# A nanobody against the molybdopterin synthase sulfur carrier subunit

The target was the molybdopterin synthase sulfur carrier subunit: MRLTVQYYALYRERTGVRYDVFDLKEDSLVSDMLTAVRTRYPHLAPATVNILVAVNEEYADKHQPLSSGDSIALIPPVSGGS

The starting nanobody, numbered sequentially rather than by an antibody scheme, was: QVQLVESGGGMVQPGGSLRLSCAASGFSISDYFMSWVRRAPGKGPEWVSTISARGGTTNYADSVKGRFTISRDNAKNTLYLQMNSLKPEDTALYYCAAFNFSTGELHWGQGTQVTVSS

Predicted complex (target, then binder):
């Protein structure tokens, strides 16, 4: 399945792009997508930071299954004023 | 001036209830995906609940399902979180967030402290 991941603010700066396209296995979860993103960008966020994810403009749990064509956004962290 | 101001936090015993409010000024929340996010001591930000711009779709983290209820009143430009059956694990700084997927605009409040102590 094919997914588009949007990056904003800090994550856009660290990736250097506005979005990426990922091809994942069918039945992939949000957590699988996060692993793919962190693999592509090892410095995206510290391992201790939970990356907040929205799927089709809804916050998504890491166990939530993904579907082909889902629009994914990584929401920047709130703490640190940045 | 764009601002989100959370209120309604405080100290409460386990099993108690609190209602949080988030008042927006300087912009209309009508076009915004609204969320409650919390940060517990020693932990990163944790998503709590979301509500669509028109209020038709709500979602909750598993840890709060059945206990918390998100709502919005676009006419009052205000977001709410009703918290029931509070647990010590709910102790955190609770933030209101507004995100517009079309513009990429993201607004955060300063947070309101909720402390659940036995």
């Amino acid at each position: 399945m094919r997914l588009t991941v949007q990056y904003y603010a800090l994550y856009r700066e660290r990736t250097g792009v506005r979005y990426d396209v990922f091809d994942l296995k069918e039945d992939s979860l949000v957590s699988d997508m996060l692993t793919a993103v962190r693999t592509r960008y090892p410095h995206l966020a510290p391992a201790t930071v939970n990356i907040l994810v929205a799927v089709n403009e809804e916050y998504a749990d890491k166990h939530q299954p993904l579907s082909s064509g889902d629009s994914i956004a990584l929401i920047p962290p709130v703490s640190g004023g940045s | 001036q764009v601002q989100l101001v959370e209120s309604g936090g405080g100290m409460v015993q386990p099993g108690g209830s609190l209602r949080l409010s988030c008042a927006a000024s300087g912009f209309s929340i009508s076009d915004y995906f609204m969320s409650w996010v919390r940060r517990a001591p020693g932990k990163g930000p944790e998503w709590v609940s979301t509500i669509s711009a028109r209020g038709g779709t709500t979602n909750y983290a598993d840890s709060v399902k059945g206990r918390f209820t998100i709502s919005r009143d676009n006419a009052k430009n205000t977001l709410y979180l009703q918290m029931n059956s509070l647990k010590p694990e709910d102790t955190a700084l609770y933030y209101c967030a507004a995100f517009n997927f079309s513009t990429g605009e993201l607004h955060w409040g300063q947070g309101t402290q909720v402390t659940v102590s036995s």

All structures and outcomes described here were computed predictions, and binding was never measured.

## The CDR3 loop and its neighbours

The first mutant, F99W+F101H, ranked lower than the starting design, which remained the incumbent. In the binder's CDR3, Phe99 had rested against the target's Tyr8 and Ile75, while Phe101 had covered the target's Ala54, Glu57 and Ala73. With a bulkier ring at 99 and a more polar one at 101, the nanobody could not be placed reliably. Either mutation could have been responsible.

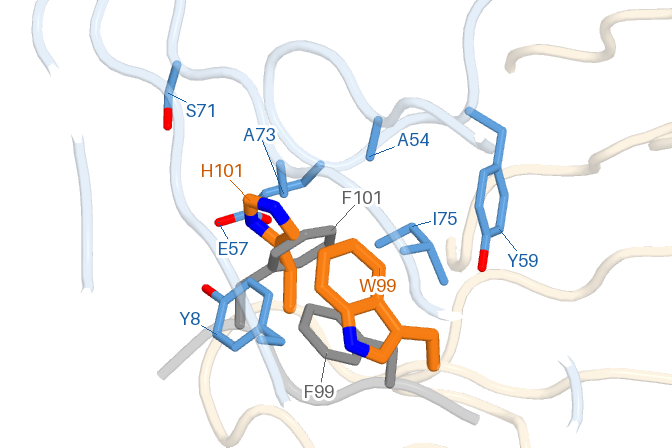
F99W+F101H is shown near target Tyr8, Ala54, Glu57, Ala73 and Ile75, with old side chains in gray, new ones in orange and target residues in blue. These views use one predicted model apiece and draw its polar contacts as dashes; the text counts only contacts that most of the models share.

R54N+L106P ranked higher and became the incumbent. Binder position 54, in CDR2, made no consistent contact as either arginine or asparagine. In CDR3, Leu106 had leaned on the target's Pro76, whereas the new proline had no steady partner. The contacts did not explain the gain, and this mutant alone could not assign it to either mutation.

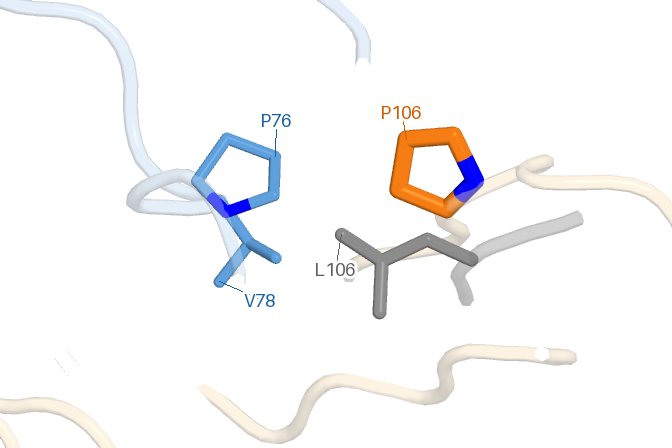
L106P is shown with target Pro76 and Val78.

S28P+F99I ranked far lower and was dropped. The binder's Ser28, in CDR1, had made no lasting contact, but its Phe99 had lain against target Tyr8 and Ile75. No dependable binding geometry emerged for the mutant. Loss of the flat aromatic ring was a plausible cause, although proline might also have distorted CDR1.

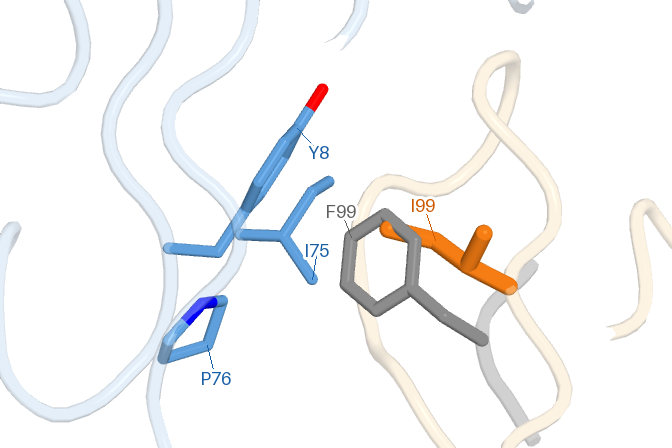
F99I is shown with target Tyr8, Ile75 and Pro76.

## CDR2, CDR1 and the surface around target Tyr59

With S52N, the design ranked higher, and the mutation was kept. Ser52 in CDR2 had only grazed the target's Glu58. Asparagine settled against that residue and formed a hydrogen bond to the backbone of target Tyr59, while the binder's Phe99 gained contact with target Pro76. The longer amide side chain probably reached a backbone partner that the serine hydroxyl could not.

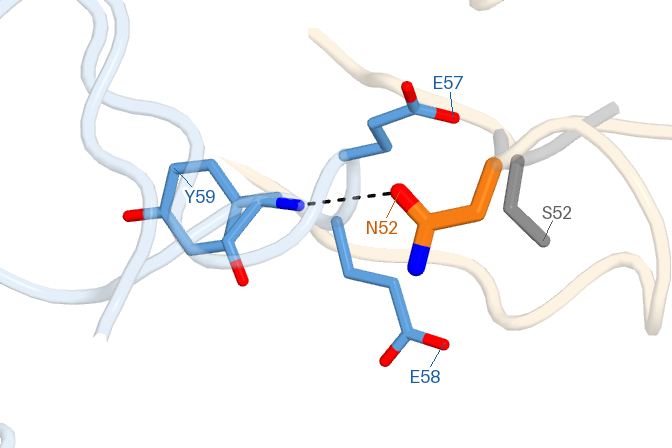
S52N is shown with target Glu57, Glu58 and Tyr59.

N52H, at the same position, ranked far below the incumbent. Asparagine had engaged target Glu58 and the Tyr59 backbone, but with histidine the nanobody's placement became uncertain. Histidine can also form hydrogen bonds, so the site seemed to depend on size and geometry as well as polarity.

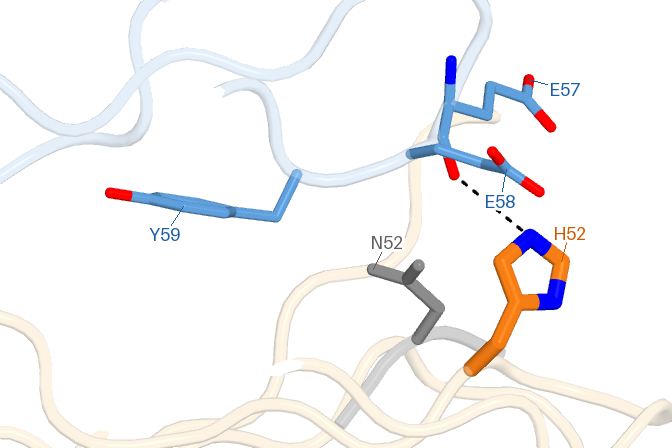
N52H is shown with target Glu57, Glu58 and Tyr59.

G55R ranked higher and was carried forward. Neither glycine nor arginine at this CDR2 position touched the target consistently, although the binder's framework Arg39 gained a hydrogen bond to target Ser79. The added positive charge may have suited the target's acidic Glu57 and Glu58 from a distance, but no direct contact established this.

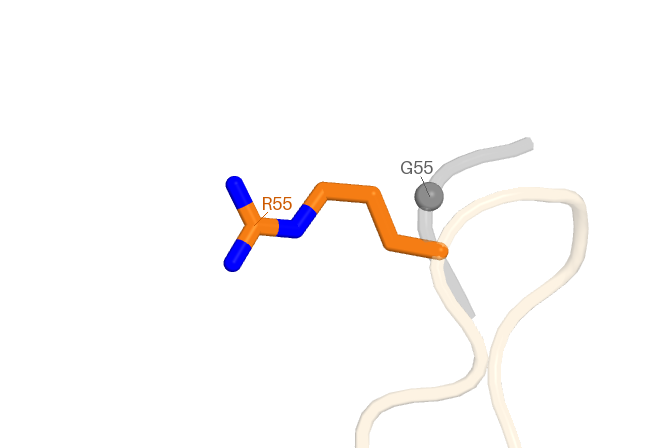
G55R is shown, with no target residue close enough to be drawn.

In CDR1, F33L ranked lower and was not kept. The binder's Phe33 had pressed against target Leu52 and Tyr59, whereas leucine only brushed target Leu52 and Ile75. The hydrogen bond from binder Arg39 to target Ser79 also disappeared. Leucine preserved the hydrophobic character but apparently lacked the reach and broad face needed to meet the tyrosine.

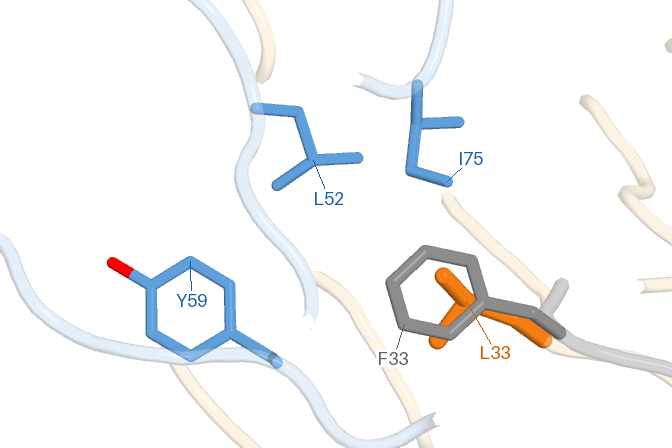
F33L is shown with target Leu52, Tyr59 and Ile75.

The reversion N54R ranked higher, giving a new incumbent that carried S52N+G55R+L106P. Once again, neither residue at binder position 54 had a steady partner, so the contacts offered no explanation, though long-range attraction to the acidic patch was possible. The result suggested that the earlier gain from R54N+L106P had come from the proline.

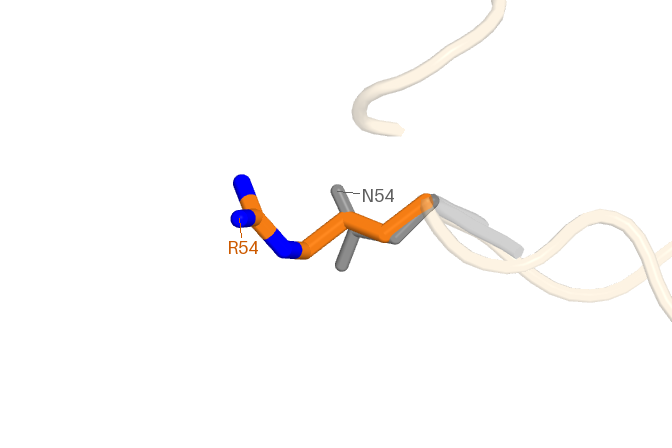
N54R is shown, with no target residue near enough to appear.

## CDR3 and the surface around target Tyr8 and Pro76

Another reversion, P106L, ranked far lower, so proline stayed. In the incumbent, the binder's Pro106 now sat against target Ala9 and Pro76, while leucine met Pro76 and Val78 instead. Binder Pro45 gained contact with target Pro77, but binder Val37 lost target Val78 and binder Phe99 lost target Pro76. The compact, rigid proline probably held CDR3 in a shape that let the loop and framework fit together against the target.

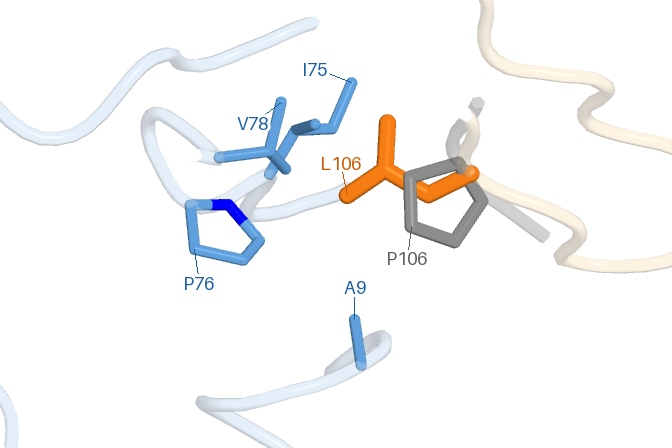
P106L is shown with target Ala9, Ile75, Pro76 and Val78.

F101G placed far lower than the incumbent. The binder's Phe101 had spanned target Ala54, Glu57, Ala73 and Ile75, and without it no reliable complex was predicted. The two small alanines, both on strands, likely left room for a large ring. Glycine would have left that space empty and made the loop more flexible.

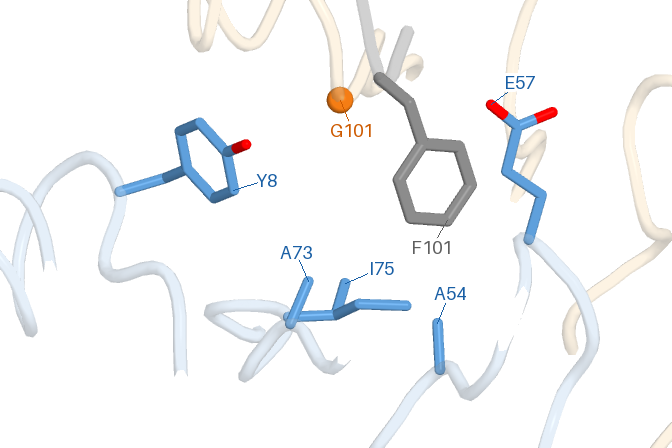
F101G is shown with target Ala54, Glu57, Ala73 and Ile75.

P106A also ranked far lower. Alanine kept neither of proline's contacts with target Ala9 and Pro76, and the binder's Asn52 lost its hydrogen bond to the target's Tyr59 backbone. Both a larger and a smaller side chain had now fared poorly, which pointed to proline's ring shape and backbone restraint as the useful features.

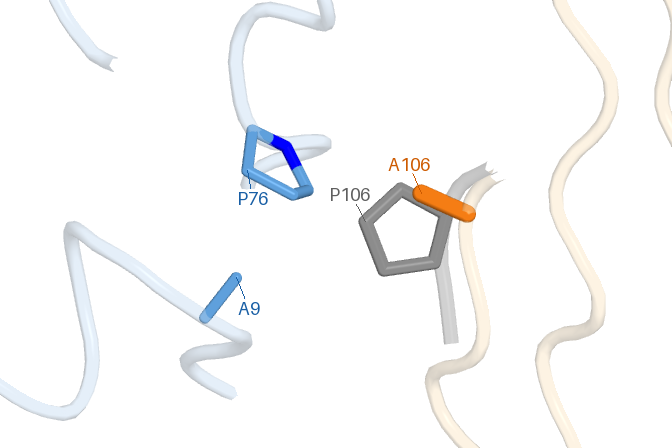
P106A is shown with target Ala9 and Pro76.

G104N sent the design far lower in the ranking. Gly104 in CDR3 had only skimmed target Tyr8, and asparagine made fuller contact with it. However, the binder's Pro45 and Trp47 now met target Pro77, while its Val37, Trp47 and Phe99 lost target Val78, Tyr59 and Pro76, respectively. A local gain seemed to have come at the cost of the wider fit, and glycine was retained.

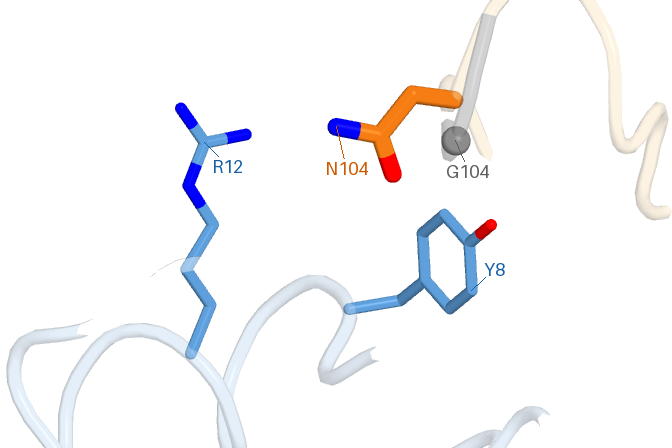
G104N is shown with target Tyr8 and Arg12.

## The CDR2 edge and the aromatic contacts

Back in CDR2, R55N ranked far lower. The incumbent's Arg55 had made only glancing contact with target Glu58, whereas asparagine formed a hydrogen bond to it, so direct contacts did not account for the drop. Arginine had now outranked both glycine and asparagine here, consistent with positive charge mattering more than an added hydrogen bond.

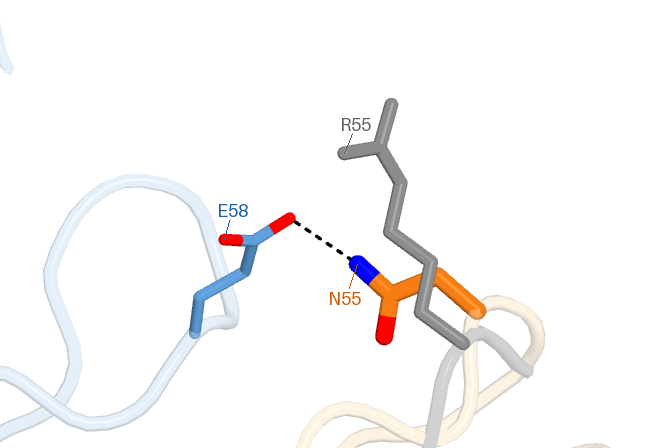
R55N is shown with target Glu58.

The CDR3 mutant F99V ranked far below the incumbent. Phenylalanine had bridged target Tyr8, Ile75 and Pro76, and with valine the binder had no well-defined position. This single mutation isolated position 99, unlike the earlier pairs containing tryptophan or isoleucine. A short, branched side chain probably could not cover the same surface.

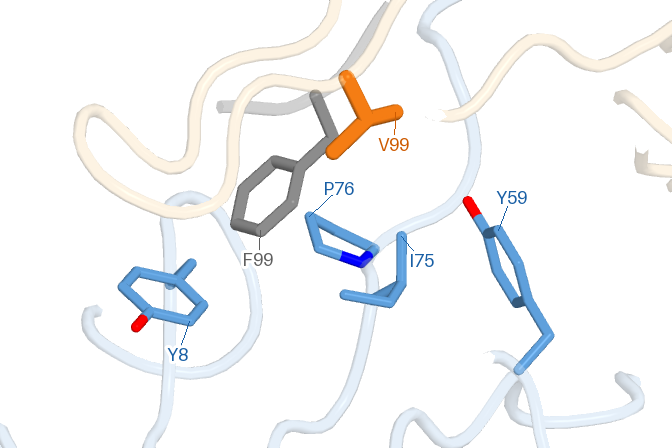
F99V is shown with target Tyr8, Tyr59, Ile75 and Pro76.

For F33S in CDR1, the ranking was far lower. Serine retained neither of the ring's contacts with target Leu52 and Tyr59. The binder's Thr50 switched from target Leu52 to Tyr59, its Asn59 lost target Tyr59, and its Pro106 lost target Ala9. Leucine at position 33 had brought a clear drop and serine a large one, suggesting a need for a broad nonpolar surface.

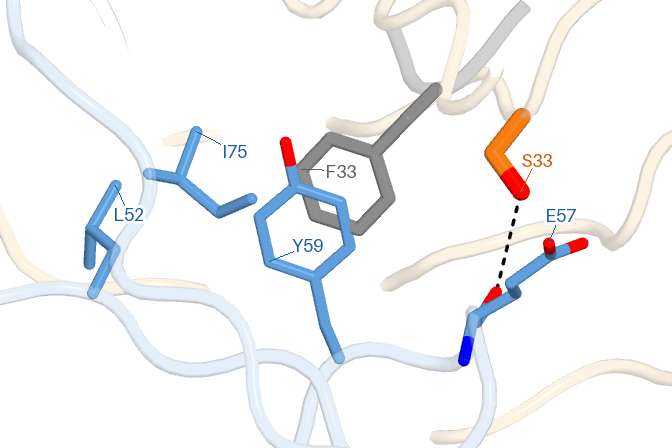
F33S is shown with target Leu52, Glu57, Tyr59 and Ile75.

F101R ranked far lower as well. The binder's Phe101 had covered target Ala54, Glu57, Ala73 and Ile75, but arginine yielded no trustworthy arrangement of the complex. Although it could in principle have paired with the glutamate, the rest of the patch was nonpolar and probably a poor place to bury a charge.

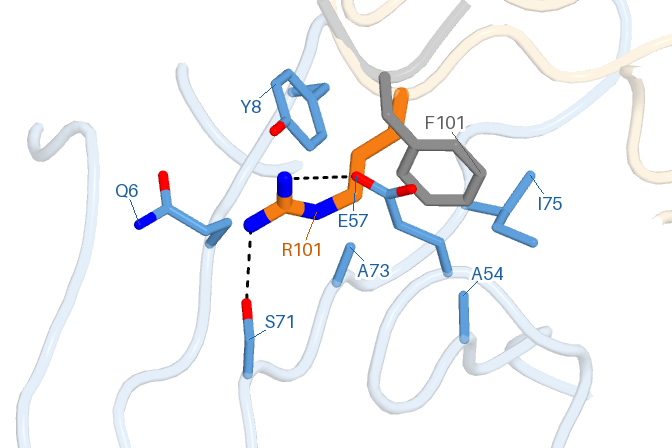
F101R is shown with target Ala54, Glu57, Ala73 and Ile75.

The double mutant N52K+F101N ranked far lower and left the incumbent in place. The binder's Lys52 lay against target Glu58 and formed a salt bridge with it, but the hydrogen bond to the target's Tyr59 backbone was gone. Binder Asn101 kept only the contact with target Glu57.

The whole nanobody also shifted. Its Phe33 met target Glu57, its Ser35 met target Tyr59, and its Pro45 made a backbone hydrogen bond to target Asn50. Meanwhile, its Phe33 and Trp47 lost target Leu52, and its Val37 lost target Val78. The new contacts apparently did not compensate for those lost, though the effects of the two mutations could not be separated.

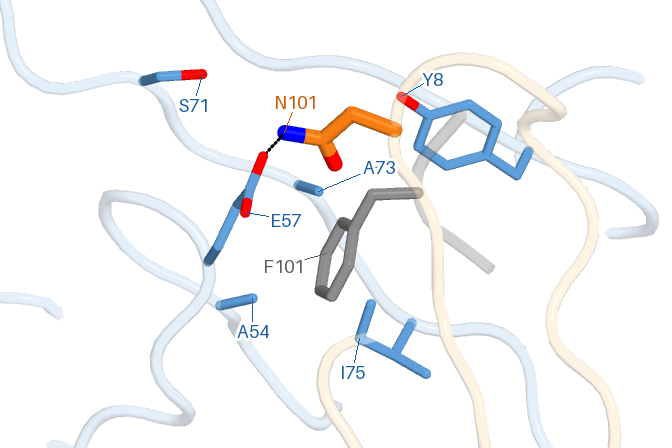
F101N is shown with target Ala54, Glu57, Ala73 and Ile75.

## The whole interface

The best design carried S52N+G55R+L106P, ranked far higher than the start and had a confidently predicted interface. Its sequence was: QVQLVESGGGMVQPGGSLRLSCAASGFSISDYFMSWVRRAPGKGPEWVSTINARRGTTNYADSVKGRFTISRDNAKNTLYLQMNSLKPEDTALYYCAAFNFSTGEPHWGQGTQVTVSS

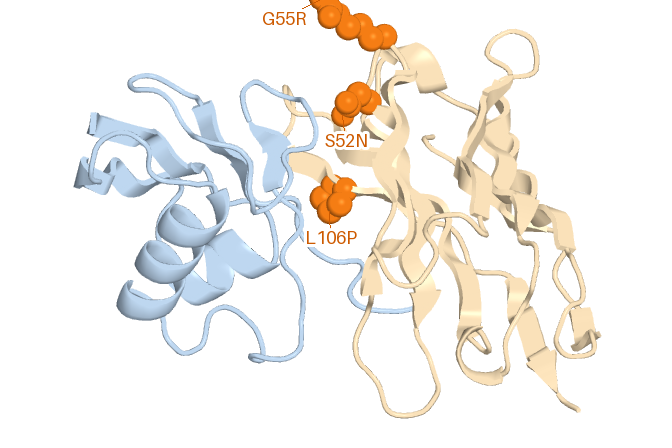
The final complex is shown with the target in pale blue, the binder in pale orange and the side chains that differ from the start as orange spheres.

The predictions favored three binder phenylalanines: Phe33 against target Leu52 and Tyr59, Phe99 against target Tyr8, Ile75 and Pro76, and Phe101 over target Ala54, Glu57, Ala73 and Ile75. In CDR3, they also favored glycine at 104 and proline at 106, the latter beside target Ala9 and Pro76. In CDR2, they preferred asparagine at 52, bonded to the target's Tyr59 backbone, and arginines at 54 and 55, perhaps for their charge.

The framework contributed too, although it was never mutated. In the modelled complex, the binder's Val37, Tyr95 and Trp108 surrounded target Val78, its Arg39 formed a hydrogen bond to that residue's backbone, and its Trp47 lay against target Leu52 and Tyr59.

The predictions disfavored smaller or polar replacements for the phenylalanines, histidine at binder position 52, and the tested replacements for the binder's Gly104 and Pro106. They favored preserving the broad nonpolar fit and the backbone hydrogen bond over adding a contact that came with a disturbed interface.